# Swaps in a nanobody against a Streptomyces DUF4333 protein

The target was a DUF4333 domain-containing protein from Streptomyces.

Target sequence: MTTRNGHTVSKDKLADTVAERLAATTGQAKPDITCPEALEGKADATTRCTLTAADGSTLGVTVTVSAVDGDNVDFDIKADDTPTPAS

Starting nanobody, numbered sequentially rather than by an antibody scheme: QVQLQESGGGSVQAGGSLTLSCAASGYTSGTYLVGWFRQAPGKENEGVAAILTGIAYTTYADSVKGRFTISRDNAKDTVYLRMNSLKPEDTAIYYCASRANLGRGPNEYDYWGQGTQVTVSS

Predicted starting complex, target first:
Amino acid sequence: MTTRNGHTVSKDKLADTVAERLAATTGQAKPDITCPEALEGKADATTRCTLTAADGSTLGVTVTVSAVDGDNVDFDIKADDTPTPAS
Amino acid sequence: QVQLQESGGGSVQAGGSLTLSCAASGYTSGTYLVGWFRQAPGKENEGVAAILTGIAYTTYADSVKGRFTISRDNAKDTVYLRMNSLKPEDTAIYYCASRANLGRGPNEYDYWGQGTQVTVSS
Repeated sequence: MTTRNGHTVSKDKLADTVAERLAATTGQAKPDITCPEALEGKADATTRCTLTAADGSTLGVTVTVSAVDGDNVDFDIKADDTPTPAS
Repeated sequence: QVQLQESGGGSVQAGGSLTLSCAASGYTSGTYLVGWFRQAPGKENEGVAAILTGIAYTTYADSVKGRFTISRDNAKDTVYLRMNSLKPEDTAIYYCASRANLGRGPNEYDYWGQGTQVTVSS
């Protein structure tokens, strides 16, 4: 993922990048990811995003910057212990 | 330390069914990705199916879609791979693996089972 001016990843760009990464990791189509806040393009910066599954259930994920290589940013993605059922 | 134990392998004729189990011990809290992989003699290890535990998020290789189903027991310690309409080309050692970090590469799993043999004869 590429940062703009090396400061932050916008919330929309972040959501798309997380979705692309999860699709690659799981071999599925891109999941529905929403990130309410931008993420600083700096190692160890962290934010919260939400995955919505096909059945409407949601799962919080924590996204942490694991590496920065110029304009490119890598992430660790950890899911919460407990999903929220579809209402 | 997490340990994974596969079971349920065996021999069947083409068109038959088997269900594999992957029992986890040492770590059962939280959400993690469990994947089934297989390796046939002389071939590369390939991903077959995966499930995020605790949510309806599953994936399958194209070669097994419609024939294999991955699921998880409500007790949360066991993941199943139900294999229907088996073909001789499904013959392989099947491994389960798990990972907690979802942001790394597609084959970076932290824990692996010892494998269980599935043999499908024509």

Every structure and outcome here reflects a computed view of the interface, not a laboratory measurement.

## Variant 1: Ile55Tyr

Taken on its own, Ile55Tyr appeared neutral for predicted binding. The swap put an aromatic ring in place of a branched aliphatic side chain in CDR2. Neither this variant nor its parent, the starting design, could be placed reliably on the target, so there were no contacts to compare. The swap was not kept.

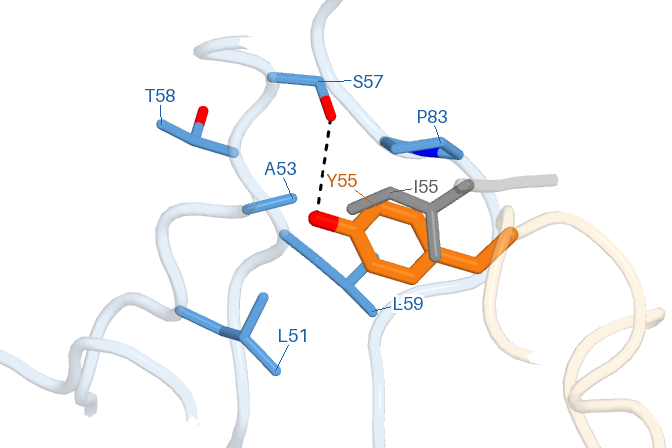
Ile55Tyr, with the old side chain in gray, the new one in orange, and target Leu51, Ala53, Ser57, Thr58, Leu59 and Pro83 in blue. The close-ups each come from a single predicted structure, whose polar contacts are dashed; the description keeps to bonds found in a majority of the models.

## Variant 2: Tyr57Phe

The Tyr57Phe variant was predicted to bind about as strongly as the parent. Stripped of its hydroxyl, this CDR2 ring rested against target Gln28, Pro31 and Leu51, where the parent had offered no dependable contacts. Proline and leucine are natural partners for a nonpolar ring, but no clear gain followed, and the binder kept Tyr57.

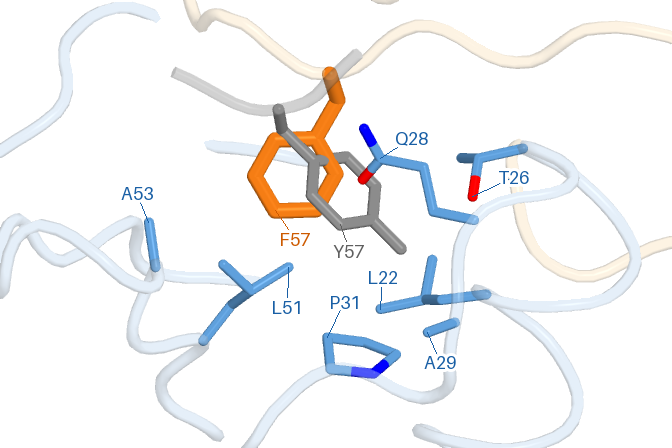
Tyr57Phe with target Leu22, Thr26, Gln28, Ala29, Pro31, Leu51 and Ala53.

## Variant 3: Ala56Asp and Ala100Val

For Ala56Asp with Ala100Val, no real effect on affinity was expected. Unlike the parent, this variant had readable contacts: Val100 in CDR3 leaned on target Lys78, while Asp56 in CDR2 sat near another negative charge, target Asp55. A helpful contact may have offset a repulsion, though the pair could not establish that. Neither swap was carried forward.

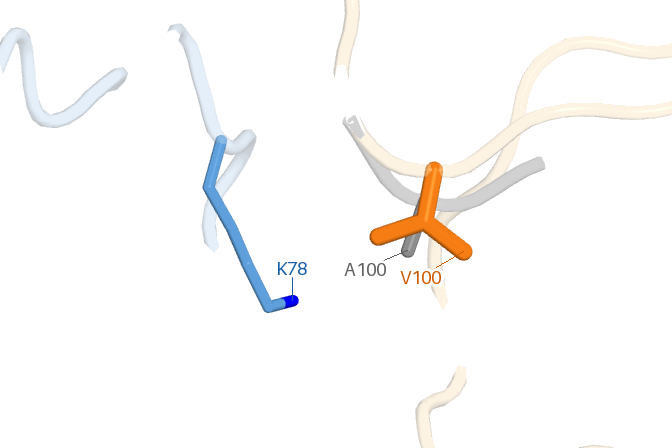
Ala100Val with target Lys78.

## Variant 4: Thr58Tyr

Thr58Tyr was expected to leave the stability of the complex essentially unchanged. This CDR2 side chain became much larger, yet the binder's position was as uncertain with tyrosine as with threonine. The parent stayed as it was.

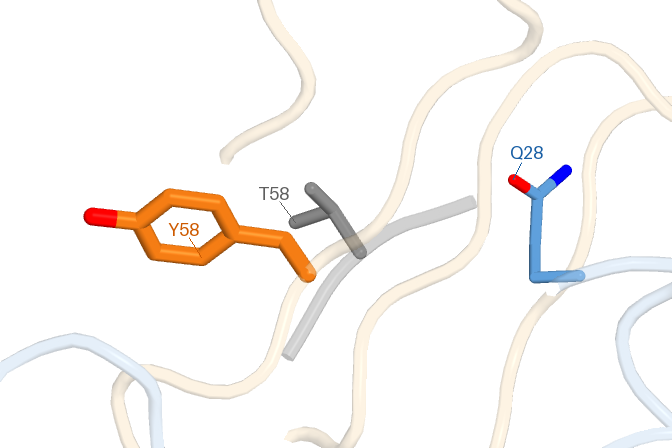
Thr58Tyr with target Gln28.

## Variant 5: Gly30Thr

With Gly30Thr swapped in, the nanobody was modelled as binding much like the parent. Threonine restricts a backbone more than glycine does, but this change in CDR1 produced no well-defined interface, and it was set aside.

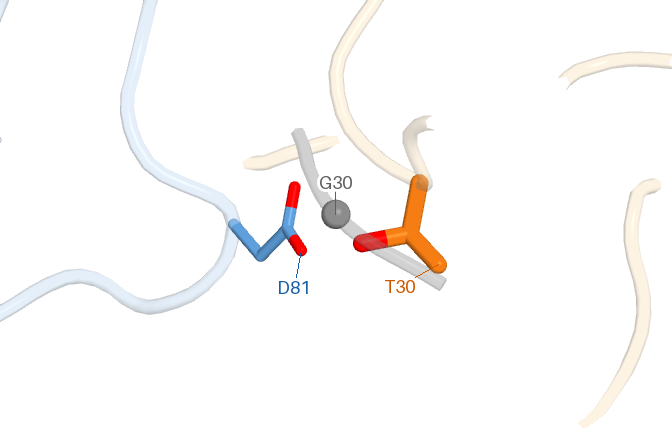
Gly30Thr with target Asp81.

## Variant 6: Gly54Pro and Leu102Ser

Adding Gly54Pro and Leu102Ser was predicted to make binding weaker. Proline constrained the CDR2 backbone, and serine took a hydrophobic side chain out of CDR3. Either could have been costly, but there were no trustworthy contacts before or after to explain the loss. Both were dropped.

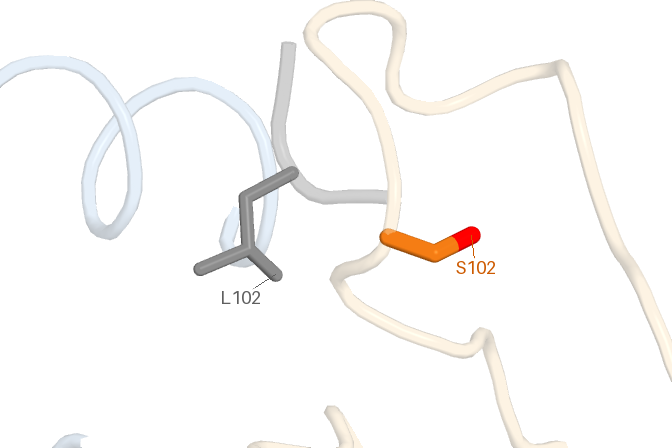
Leu102Ser, with the old binder laid onto the new pose and no target residue near enough to draw.

## Variant 7: Ala56Asp

By itself, Ala56Asp appeared to make little difference to computed binding. The nanobody found no convincing placement with either residue, so the result said little about how a negative charge in CDR2 suited the target. The starting design remained the parent.

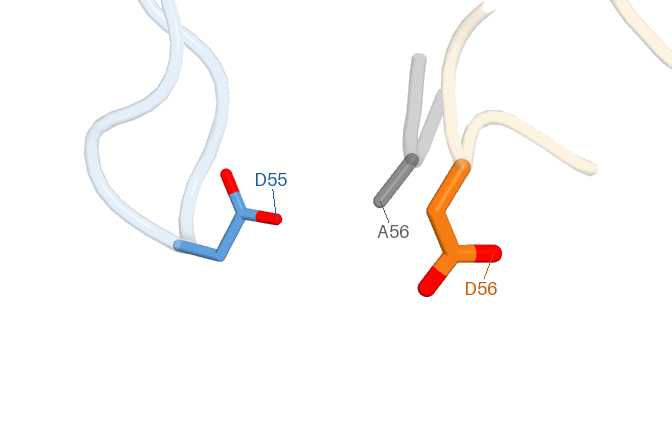
Ala56Asp with target Asp55.

## Variant 8: Ile55Tyr and Thr59Glu

The variant carrying Ile55Tyr and Thr59Glu was predicted to bind more weakly than the parent. Neither design docked clearly enough for contacts to explain why. Because Ile55Tyr alone had been neutral, the likelier cause was the new glutamate in CDR2, or the two swaps in combination. Neither was kept.

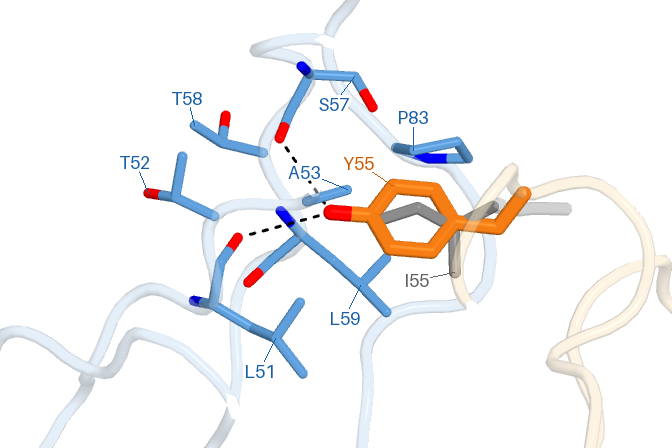
Ile55Tyr with target Leu51, Thr52, Ala53, Ser57, Thr58, Leu59 and Pro83.

## Variant 9: Leu33His and Gly54Thr

The predicted effect of Leu33His and Gly54Thr on affinity was large and beneficial. Where the parent had lacked a settled position, His33 in CDR1 now lay against Leu22 in a target helix, and Thr54 in CDR2 met Asp81 in a target loop.

Histidine offers a flat face for packing along with polar edges, while threonine adds a small side chain and limits the backbone freedom that glycine allows. Either feature may have helped to seat the binder, but the swaps arrived together and neither could take the credit alone. This variant became the parent.

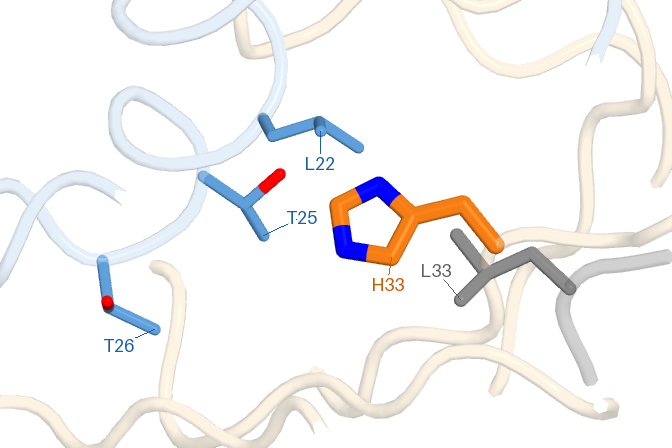
Leu33His with target Leu22, Thr25 and Thr26.

## Variant 10: Gly30Leu and Gly103Asp

Gly30Leu with Gly103Asp was expected to weaken the complex greatly. In CDR1, Gly30 had only grazed target Ala79, Asp80 and Asp81, whereas Leu30 pressed against Asp81 and made a backbone hydrogen bond to it. In CDR3, Asp103 kept the glycine's backbone hydrogen bond to target Arg21 but brought its carboxylate up against target Asp76.

Elsewhere, binder Thr31 lost its packing with target Leu59 and its backbone bond to target Ala79, and binder Ala50 left target Thr25. Charge repulsion in CDR3, a displaced CDR1, or both may have outweighed the new contacts. The pair was discarded.

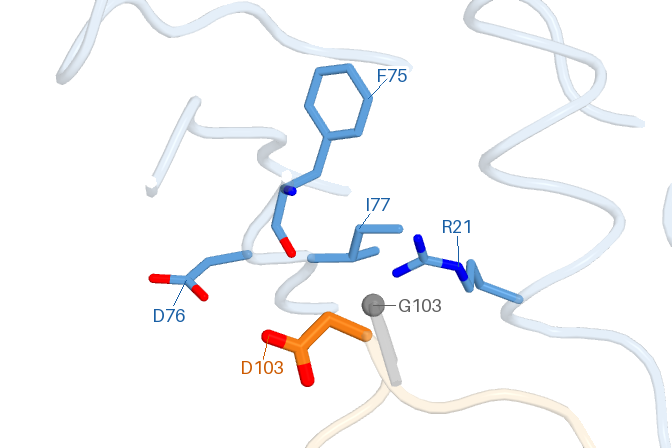
Gly103Asp with target Arg21, Phe75, Asp76 and Ile77.

## Variant 11: Ile55Tyr and Arg104Asp

Swapping in Ile55Tyr and Arg104Asp gave a far weaker binder in the prediction. In the parent, Ile55 had nestled among target Leu51, Ala53, Ser57, Thr58, Leu59 and Pro83, while Arg104 in CDR3 had just brushed target Arg21. The variant no longer had a reliable placement.

Tyrosine may have been too bulky for that patch, a cost that could have stayed hidden in variant 1, with no defined interface to disrupt. The charge reversal in CDR3 could equally have been responsible. The parent was retained.

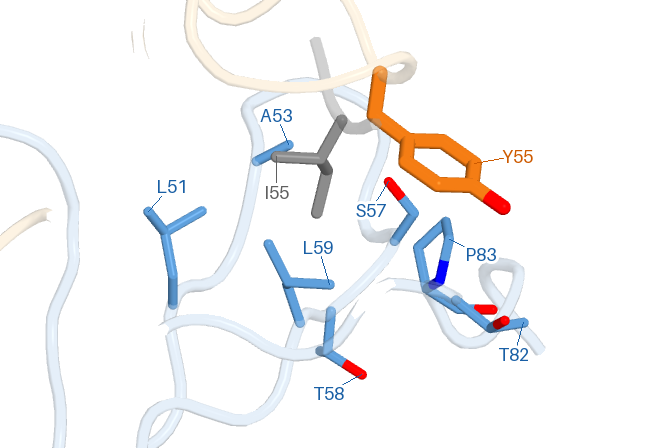
Ile55Tyr, with the variant laid onto the earlier design's pose, and target Leu51, Ala53, Ser57, Thr58, Leu59, Thr82 and Pro83.

## Variant 12: Thr31Ile and Thr59Asn

Adding Thr31Ile and Thr59Asn was predicted to make binding much weaker. In CDR1, Thr31 had packed against target Leu59 and Ala79 and hydrogen-bonded to the backbones of target Ala79 and Asp80. Isoleucine, which lacks the hydroxyl, held no lasting contact. In CDR2, Thr59 had touched and hydrogen-bonded to target Thr26, whereas Asn59 lay against target Gly27 and Gln28.

The whole binder shifted. Its Tyr57 reached target Gln28, and its Arg99 and Leu102 gained hydrogen bonds to target Thr25, but its His33 left target Leu22, and its Phe37 and Ala50 came off target Thr25. One or both threonines probably helped hold the binder in register, and both stayed in the parent.

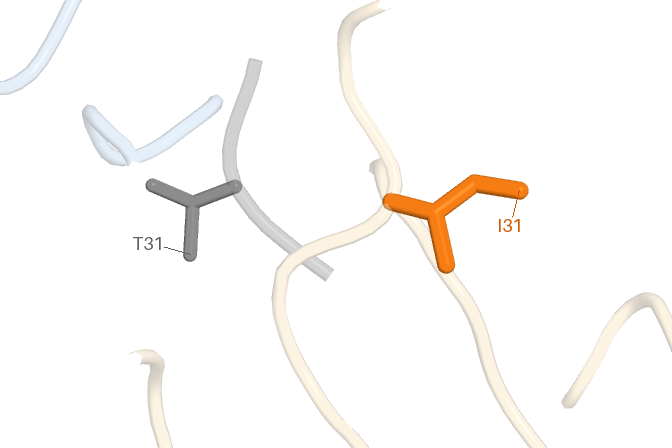
Thr31Ile, with the old binder laid onto the new pose and no target residue close enough to show.

## Variant 13: Ser29Asn

Taken alone, Ser29Asn appeared to favor binding in the prediction. Both serine and asparagine made only glancing contact with target Asp81, so the contacts did not explain the gain. An influence on the shape of CDR1 was possible but unproven. The swap joined His33 and Thr54 in the new parent.

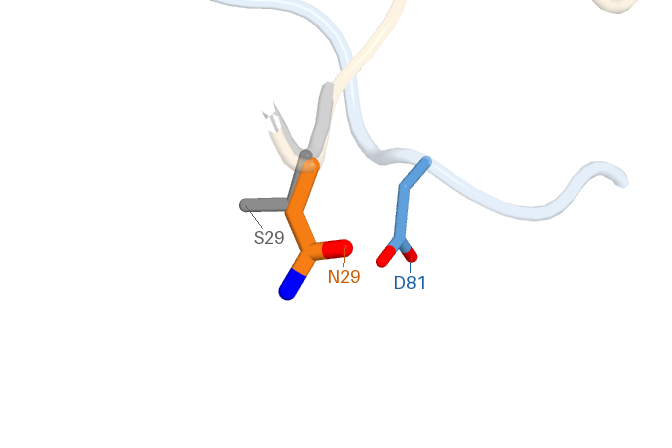
Ser29Asn with target Asp81.

## Variant 14: Ala56Asp

Evaluated on this parent, Ala56Asp gave a nanobody predicted to bind far more weakly. Binder Ala56 had sat at the fringe of target Ala53, Ala54 and Asp55, and aspartate kept no consistent contact there. Binder His33 moved from target Leu22 to Thr26, and binder Tyr57 and Thr58 picked up target Gln28. Meanwhile, binder Thr31 and Phe37 lost their packing with target Leu59 and Thr25, respectively.

Repulsion from target Asp55, the close approach seen in variant 3, was a plausible cause. The same swap may have looked harmless in variants 3 and 7 because their parent had no established fit to lose. Alanine was kept.

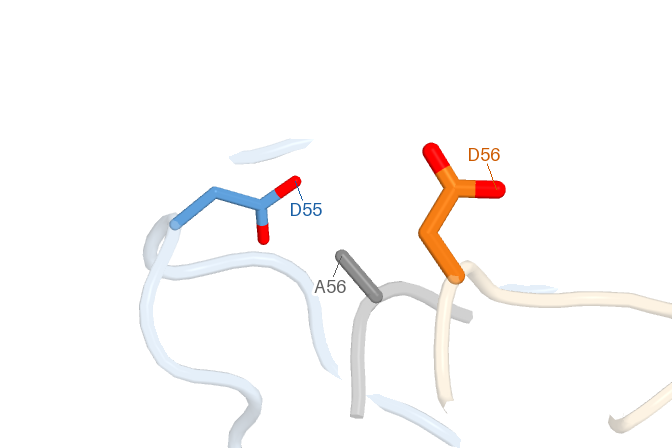
Ala56Asp with target Asp55.

## Variant 15: Thr54Ser

The expected effect of Thr54Ser on affinity was detrimental. In this comparison, both residues made only light contact with target Leu59, Asp80, Asp81 and Pro83, although binder Tyr109 in CDR3 lost its packing against target Thr25. Serine keeps the hydroxyl and lacks the methyl group, so threonine's branching may have steadied CDR2; the local contacts gave no direct explanation. Thr54 stayed.

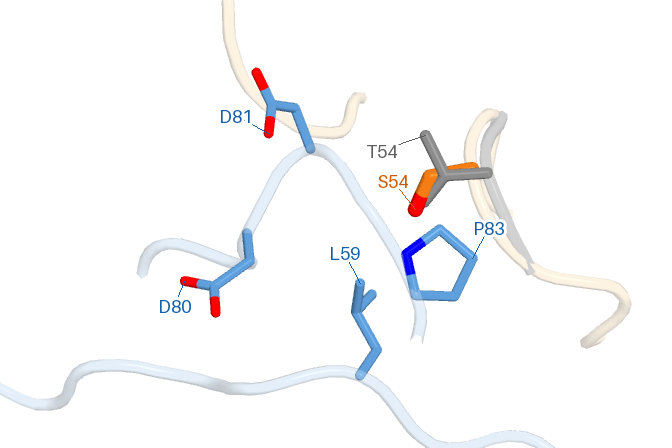
Thr54Ser with target Leu59, Asp80, Asp81 and Pro83.

## Variant 16: Ala100Arg

Ala100Arg was expected to strengthen the complex. In CDR3, alanine had scarcely reached Ile77 and Lys78 on a target strand. Arginine lay against Lys78 and hydrogen-bonded to the backbone of target Ala79.

Although arginine and lysine are both positive, their long aliphatic stems can pack together while the charged tips point apart. The hydrogen bond may have supplied what valine lacked in variant 3, though that variant had a different parent and a second swap. Arg100 was carried forward.

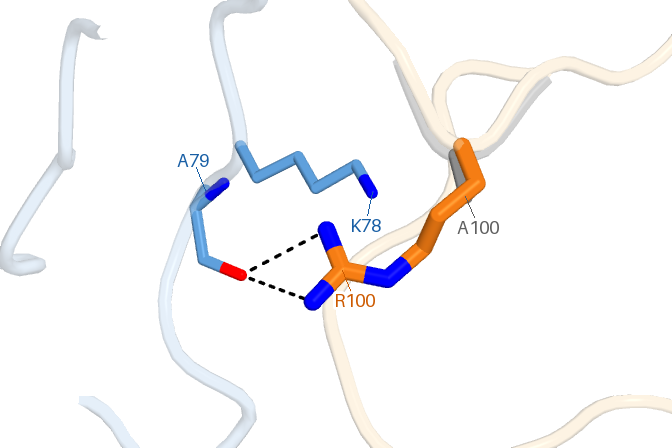
Ala100Arg with target Lys78 and Ala79.

## Ser29Asn, Leu33His, Gly54Thr and Ala100Arg together

The best design carried these four swaps. It was predicted to bind far better than the starting nanobody, with a confidently modelled interface.

Final sequence: QVQLQESGGGSVQAGGSLTLSCAASGYTNGTYHVGWFRQAPGKENEGVAAILTTIAYTTYADSVKGRFTISRDNAKDTVYLRMNSLKPEDTAIYYCASRRNLGRGPNEYDYWGQGTQVTVSS

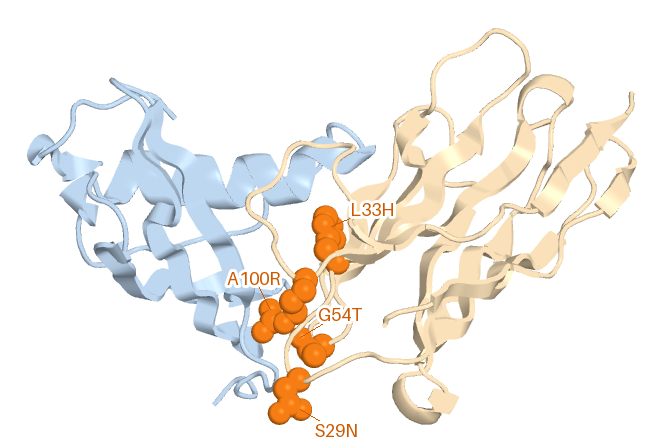
The whole final complex, with the target in pale blue, the binder in pale orange, and side chains that differ from the start as orange spheres.

## What this target wants from a binder

The predictions favored a binder that gripped both the target's helix and its neighboring strands. On the helix, binder His33, Leu52, Tyr57 and Leu102 gathered rings and aliphatic side chains around target Leu22, while binder Phe37, Ala50 and Tyr109 covered target Thr25. The small, polar binder Thr59 hydrogen-bonded to target Thr26.

Along the strands, the predictions favored hydrogen bonds to the target's backbone: from binder Thr31 and the long Arg100 to target Ala79, and from binder Asn101 and Leu102 to target Ile77. In CDR2, the branched, hydrophobic Ile55 filled the patch around target Leu51 and Leu59, and threonine was preferred to serine at position 54. Asparagine was favored at binder position 29, for unclear reasons.

The predictions argued against an acidic residue at binder position 56, near target Asp55. Less certainly, since the swaps came in pairs, they disfavored acids at binder positions 59, 103 and 104, extra bulk at 30 and 55, proline at 54, and replacement of Thr31, Thr59 or Leu102.